A leucine in a loop near the target's N terminus stands out at this site, with two tyrosines and a tryptophan from the starting binder gathered against it. The target is a HigA-family addiction module antidote protein from Lactobacillaceae, and the binder is a nanobody (VHH).

Target sequence: MAKIPLPTIGEILQEEFMIPLSISPVALSKETTISLEQIDHILHNKLIINADISQQLGQVFHVSDNYFLKLQKDINNRKW

Starting nanobody: EVQLVESGGGVVQPGGSLRLSCAASGFTISKYPMYWYRQAAGIERELIASIYERGSIYYVKSVKGRFTISRDNSENTMYLQMNSLRAEDTGLYYCATYELLHEMFRVRSHWGQGTLVTVSS

The predicted pose of the binder on its target:
Amino acid sequence: MAKIPLPTIGEILQEEFMIPLSISPVALSKETTISLEQIDHILHNKLIINADISQQLGQVFHVSDNYFLKLQKDINNRKW
Amino acid sequence: EVQLVESGGGVVQPGGSLRLSCAASGFTISKYPMYWYRQAAGIERELIASIYERGSIYYVKSVKGRFTISRDNSENTMYLQMNSLRAEDTGLYYCATYELLHEMFRVRSHWGQGTLVTVSS
Repeated sequence: MAKIPLPTIGEILQEEFMIPLSISPVALSKETTISLEQIDHILHNKLIINADISQQLGQVFHVSDNYFLKLQKDINNRKW
Repeated sequence: EVQLVESGGGVVQPGGSLRLSCAASGFTISKYPMYWYRQAAGIERELIASIYERGSIYYVKSVKGRFTISRDNSENTMYLQMNSLRAEDTGLYYCATYELLHEMFRVRSHWGQGTLVTVSS
């Protein structure tokens, strides 16, 4: 039957990275070329993270360029 | 080894209350997001409430105002207080969490066995 992902990539970005480091969506948009609208869509699971977005997030959060891209793929491919 | 064990399910009348517990072992619950899901017969499992490491809390609309999620870090246990129960709340209730395996680029999810809640007149 249909899977309900636990967690979503937006939840991980918000709860595991942004909140612990006190980085708001506005601050994240200022640190990157990712618009505030795109960030809002990622956080609400309305936008798939592409390689460019993953690279920029990796630079801000000090993880590899493909970290968020690979994690998103893992989440999307899992049976829950 | 990570384990989650739910308890507190039972049979209650509409309008009644139950308190579910989720006892965790193998990790510290205050360090991880924790979730309650429920599954009614013939329906897919649905998220109903979550509590995050830093204390933020989420409820789906159908339970907001009636259910309260909480945790007792000294007992490593999460709770779900369910008030004003309705027939449609009947189902198998699961607690769950996840961990990030950063070096493997993977998410590992952990589920309890479930505790049955039956609301019937």

That leucine is target Leu6, and its partners are binder Tyr35, Tyr37 and Trp111. Of the nanobody's three binding loops, CDR2 faces an acidic target helix bearing Glu11, Glu15 and Glu16, while CDR3 covers the nonpolar Pro7, Ile12, Leu71 and Ile75. Numbering runs sequentially along each chain and follows no antibody scheme. All structures and effects on binding here are computed, and none has been tested experimentally.

## Candidate 1: S109V

S109V is expected to strengthen the complex with the target. In CDR3, Ser109 hydrogen-bonds to the backbone of target Leu6. Valine gives up that bond and rests against target Leu6 and Arg78, which suggests that nonpolar contact is worth more here than the hydroxyl. The mutation is carried forward.

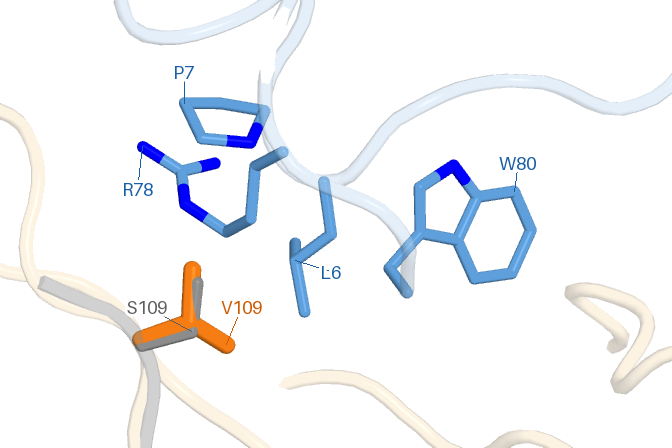
S109V beside target Leu6, Pro7, Arg78 and Trp80, with the old side chain gray, the new one orange and target residues blue. Only one of the repeated predictions is pictured each time, with dashes for its possible hydrogen bonds; the text follows the consensus of the predictions, so the two can differ.

## Candidate 2: A96F

In the A96F mutant, predicted target binding is diminished. Ala96, at the base of CDR3, only grazes target Leu6. Phenylalanine reaches target Pro7, but binder Arg54, Val107 and Val109 lose their respective contacts with target Ile19, Arg78 and Leu6. The ring probably nudges the interface out of place, so alanine stays.

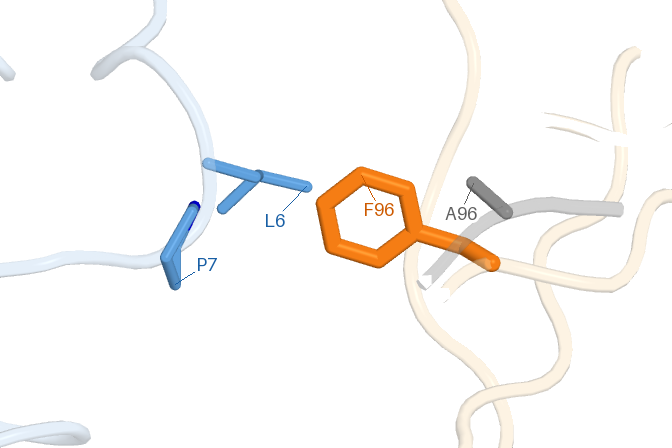
A96F with target Leu6 and Pro7.

## Candidate 3: Y35D

The computed affinity with Y35D trails far behind that of the best design so far. Tyr35 in CDR1 lies against target Leu6 and Glu11 and hydrogen-bonds to the latter. The aspartate variant has no reliable modelled pose, plausibly because it removes the ring and brings negative charge toward a glutamate.

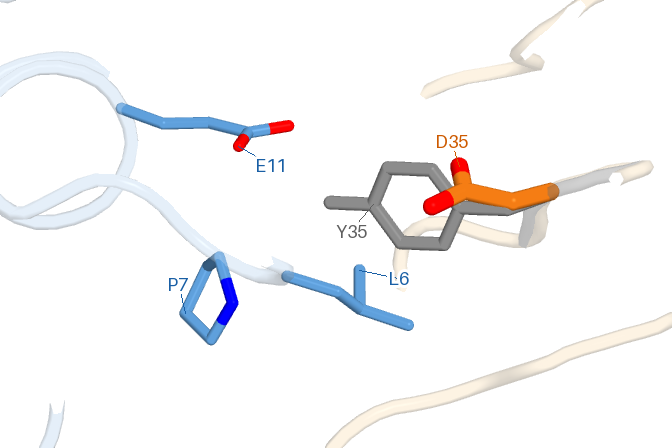
Y35D laid onto the earlier design's pose, with target Leu6, Pro7 and Glu11.

## Candidate 4: Y52D

With Y52D, the binder's predicted hold on the target is much looser. Tyr52 in CDR2 hydrogen-bonds to target Glu11 and leans on both Glu11 and Glu15. The variant cannot be placed with confidence, but a short, acidic side chain would probably lose this packing and repel both glutamates.

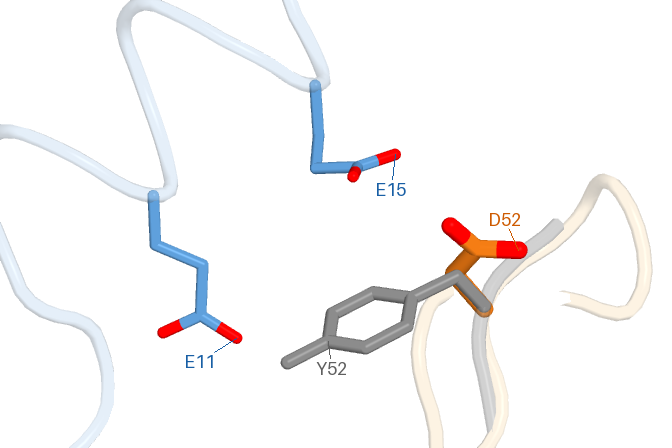
Y52D laid onto the earlier design's pose, with target Glu11 and Glu15.

## Candidate 5: R54M

The modelled outcome of R54M is a large loss in target engagement. Arg54 in CDR2 rests on target Ile19. Methionine might seem a natural partner for isoleucine, yet no dependable pose emerges. The packing contact does not explain this, though losing positive charge near an acidic helix may matter.

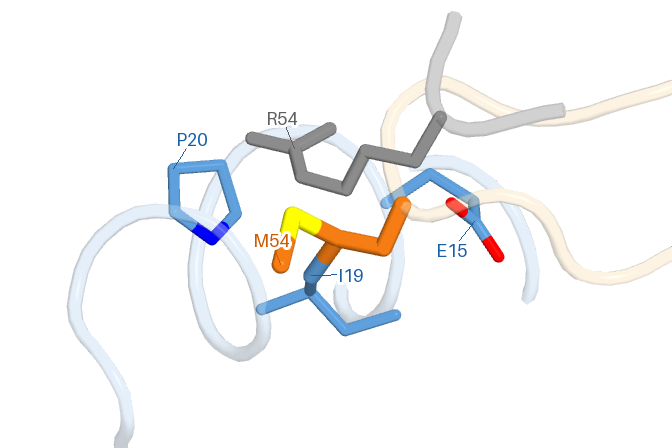
R54M with target Glu15, Ile19 and Pro20.

## Candidate 6: E53K

Variant E53K has higher predicted affinity than the best design so far. Glu53 in CDR2 makes no steady contact, and in the starting design it sits near the like charges of target Glu15 and Glu16. Lysine forms a salt bridge with Glu16, apparently turning repulsion into attraction. Lys53 is kept alongside Val109.

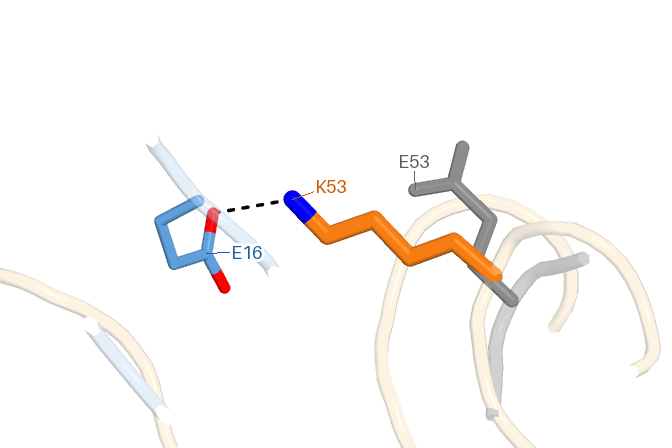
E53K with target Glu16.

## Candidate 7: Y35A

Y35A is expected to weaken the complex greatly. Alanine merely brushes target Leu6 and loses the tyrosine's packing and hydrogen bond with Glu11. Binder Tyr98 also stops packing against target Glu16. Since a neutral replacement fares badly, as aspartate does, the loss of the tyrosine itself seems to be the shared problem.

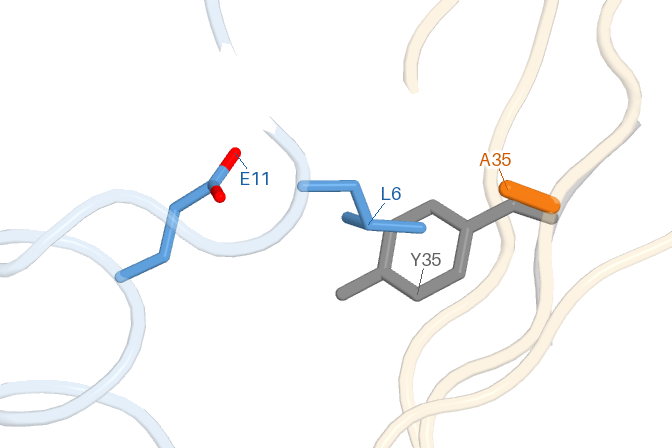
Y35A with target Leu6 and Glu11.

## Candidate 8: L100Y

The L100Y mutant shows sharply diminished binding in the prediction. Leu100 in CDR3 nestles among target Ile12, Glu16 and Leu71, where two helices contribute to the surface. With tyrosine, the binder has no trustworthy placement. The long, rigid ring may not fit the space that leucine fills.

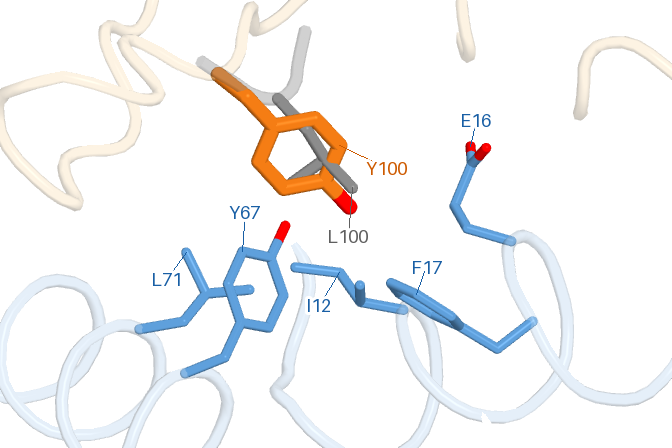
L100Y with target Ile12, Glu16, Phe17, Tyr67 and Leu71.

## Candidate 9: Y52W

The affinity predicted for Y52W falls far below that of the best design so far. Tryptophan still lies against target Glu11 and Glu15, but the hydrogen bond to Glu11 disappears, as does the packing of binder Tyr98 on target Glu16. Together with Y52D, this suggests that the position needs both a ring and a well-placed hydroxyl.

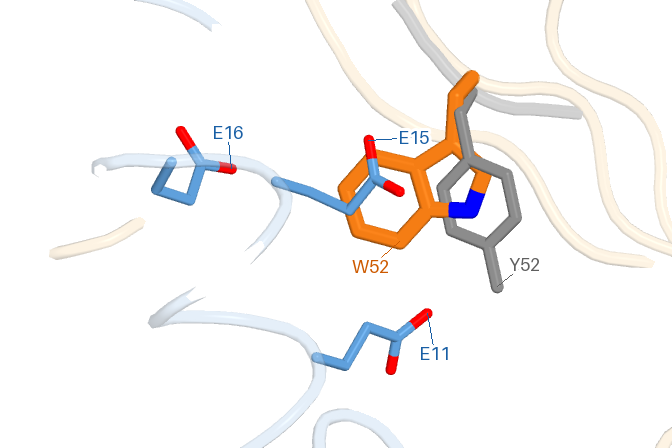
Y52W with target Glu11, Glu15 and Glu16.

## Candidate 10: Y98I

Y98I leaves the binder with a much looser modelled hold. Tyr98 in CDR3 spans target Pro7, Ile12 and Glu16 and hydrogen-bonds to that glutamate. The isoleucine variant yields no convincing pose. Although still hydrophobic, it probably lacks the reach, and its side chain cannot make the bond.

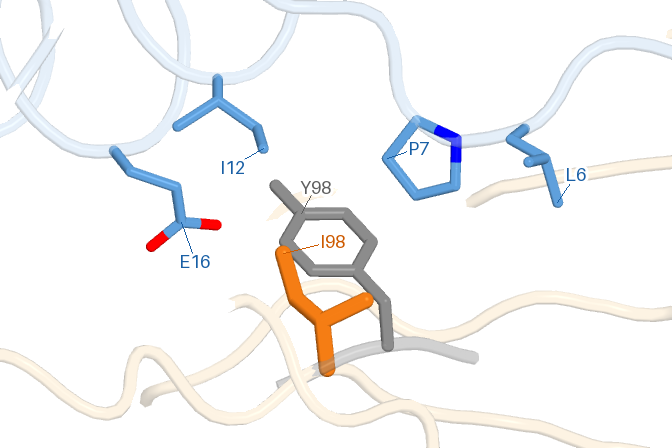
Y98I with target Leu6, Pro7, Ile12 and Glu16.

## Candidate 11: R106W

For R106W, the computed outcome is a large loss of engagement. Arg106 in CDR3 lies against target Asp74 and forms a salt bridge with it. Tryptophan replaces a flexible, charged chain with a bulky, neutral ring, and the binder's placement becomes uncertain. This candidate alone cannot separate the effect of charge from that of shape.

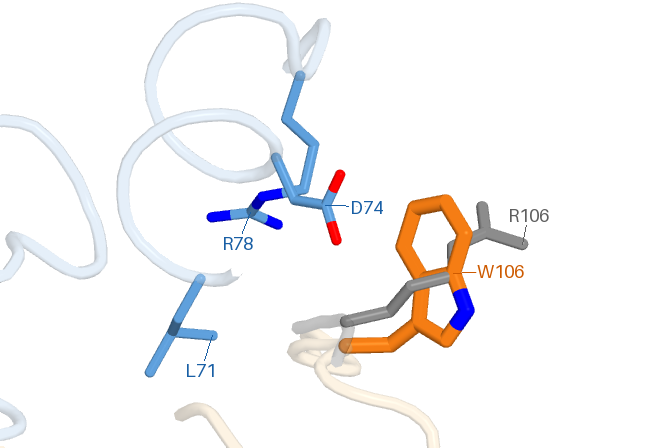
R106W with target Leu71, Asp74 and Arg78.

## Candidate 12: R106Q

Variant R106Q is similar in predicted affinity to the best design so far. Glutamine loses the salt bridge but still packs against target Asp74. The charge therefore looks dispensable, and tryptophan's trouble more likely comes from its size or rigidity. With no clear gain, binder Arg106 stays.

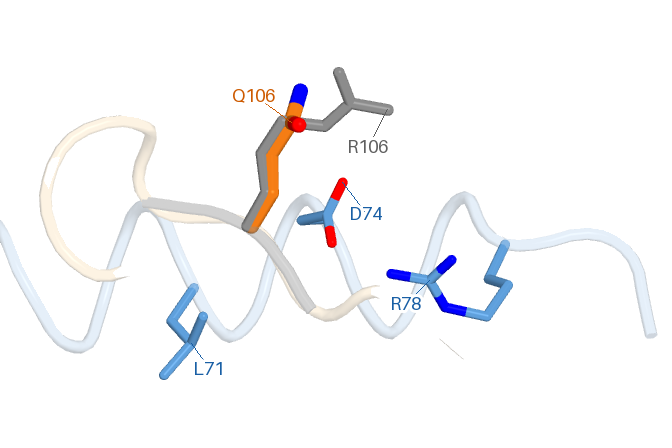
R106Q with target Leu71, Asp74 and Arg78.

## Candidate 13: F105A

F105A is expected to strengthen the complex. At this CDR3 position, alanine touches target Tyr67 and Lys70, as phenylalanine does. Binder Leu100 and His102 gain contact with target Phe17, and His102 trades its packing and hydrogen bond with Tyr67 for a backbone hydrogen bond to the same residue. Farther away, binder Tyr35 loses its packing on target Glu11. Removing the ring seems to let CDR3 settle more favorably, and Ala105 is carried forward.

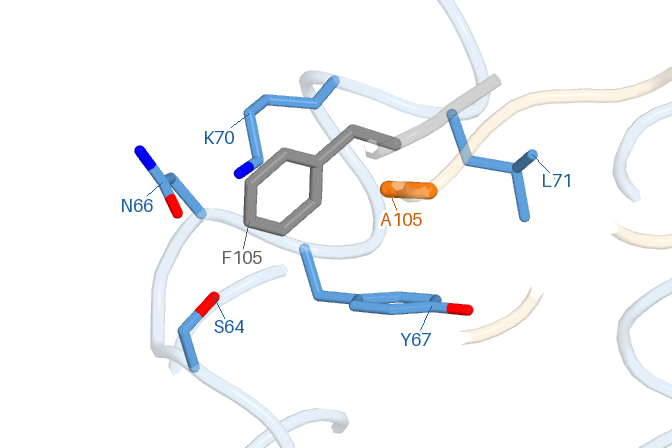
F105A with target Ser64, Asn66, Tyr67, Lys70 and Leu71.

## Candidate 14: L100N

In the L100N mutant, modelled binding is greatly diminished. Binder Leu100 now contacts target Glu16, Phe17 and Leu71, whereas asparagine gives no reliable pose. Asparagine is close to leucine in size but polar. Read with L100Y, the result suggests a need for a nonpolar side chain of moderate size.

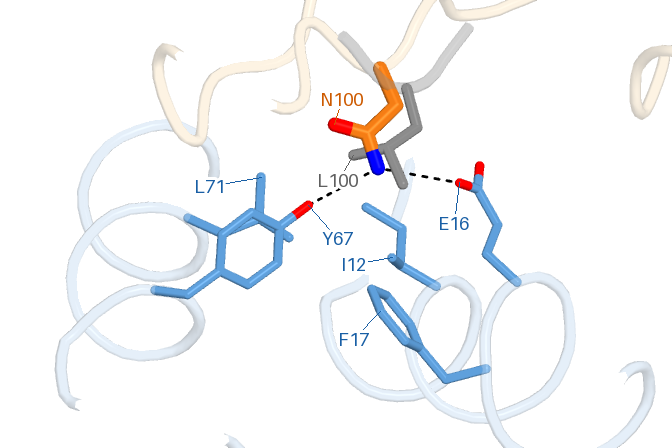
L100N with target Ile12, Glu16, Phe17, Tyr67 and Leu71.

## Candidate 15: H102W

The affinity computed for H102W roughly equals that of the best design so far. At this CDR3 position, tryptophan keeps the contact with target Phe17 and the backbone hydrogen bond to Tyr67, and it also reaches Glu16. The larger ring appears to fit without adding much, so binder His102 stays.

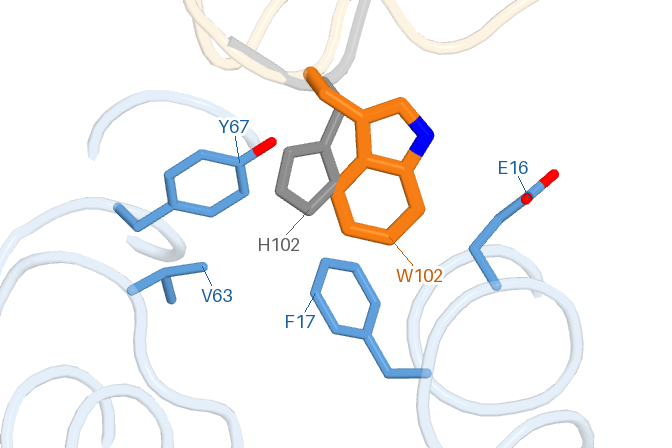
H102W with target Glu16, Phe17, Val63 and Tyr67.

## Candidate 16: A105I

With A105I, the predicted hold on the target is looser. Isoleucine touches target Leu71 as well as Tyr67 and Lys70, and binder Tyr35 again packs against target Glu11. However, binder His102 leaves target Phe17 and swaps its backbone bond to Tyr67 for the earlier kind of hydrogen bond. This partial return to the phenylalanine arrangement suggests that bulk here hinders the loop's fit. Alanine is retained.

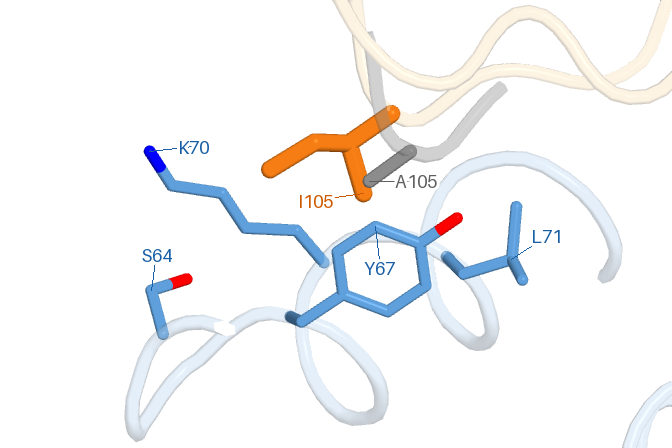
A105I with target Ser64, Tyr67, Lys70 and Leu71.

## Candidate 17: P33V

The predicted outcome of P33V is improved engagement of the target. Pro33 in CDR1 has no steady contact, while valine rests on target Glu15. Binder Tyr35 regains its packing against target Glu11, and binder Lys53 adds a backbone hydrogen bond to Glu15. Both the new contact and release from proline's backbone constraint may help. Val33 is kept.

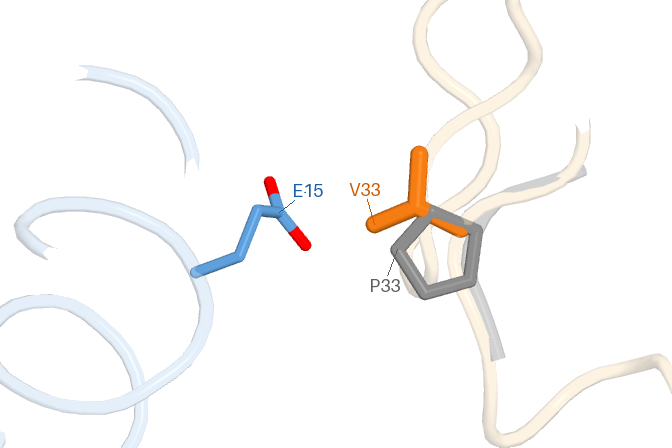
P33V with target Glu15.

## Candidate 18: Y98H

Variant Y98H has far lower predicted affinity than the best design so far. Histidine keeps the contact with target Pro7 and the hydrogen bond to Glu16, but no longer packs against Ile12 or Glu16. Binder Lys53 also loses its backbone bond to target Glu15. New contacts from binder Ala105 to target Leu71 and from binder Val109 to target Trp80 do not compensate. As with isoleucine, the missing feature seems to be tyrosine's full reach.

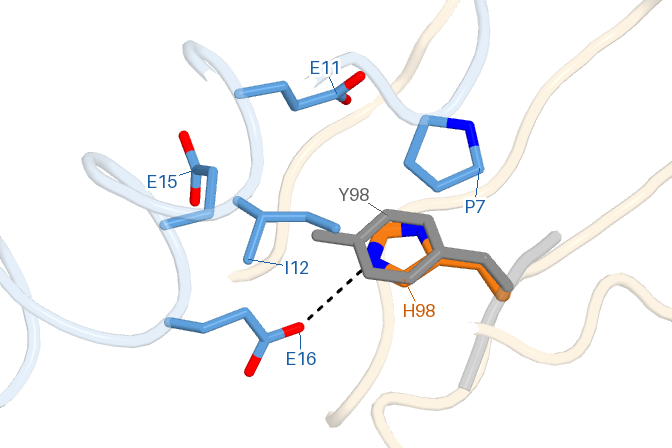
Y98H with target Pro7, Glu11, Ile12, Glu15 and Glu16.

## The resulting design

The best design overall combines S109V, E53K, F105A and P33V. Its predicted binding is far better than that of the starting nanobody, and its interface is modelled with confidence.

Final sequence: EVQLVESGGGVVQPGGSLRLSCAASGFTISKYVMYWYRQAAGIERELIASIYKRGSIYYVKSVKGRFTISRDNSENTMYLQMNSLRAEDTGLYYCATYELLHEMARVRVHWGQGTLVTVSS

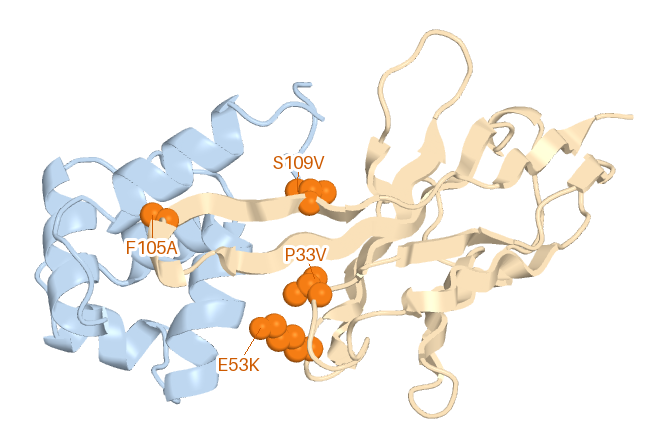
The whole final complex, with the target pale blue, the binder pale orange and side chains that differ from the start as orange spheres.

## What this target wants

The predictions favor an interface carried by binder Tyr35, Tyr52, Tyr98 and Leu100. Each tyrosine combines packing with a hydrogen bond to target Glu11 or Glu16, while the leucine sits against target Phe17 and Leu71. Along the acidic helix, they favor lysine at binder position 53, arginine at 54 and valine at 33.

Near target Leu6, they prefer nonpolar valine to serine at binder position 109. Framework Tyr37 and Trp111 also touch that leucine, and binder Glu44 forms a salt bridge with target Lys3, though no candidate tests these three positions. In CDR3, position 105 does best small, 102 accepts histidine or tryptophan, and 106 accepts flexible arginine or glutamine.

The predictions argue against placing acidic side chains opposite the target's glutamates, replacing the three key tyrosines even with other rings, putting a polar or oversized residue at binder position 100, and adding bulky side chains at 96, 105 or 106.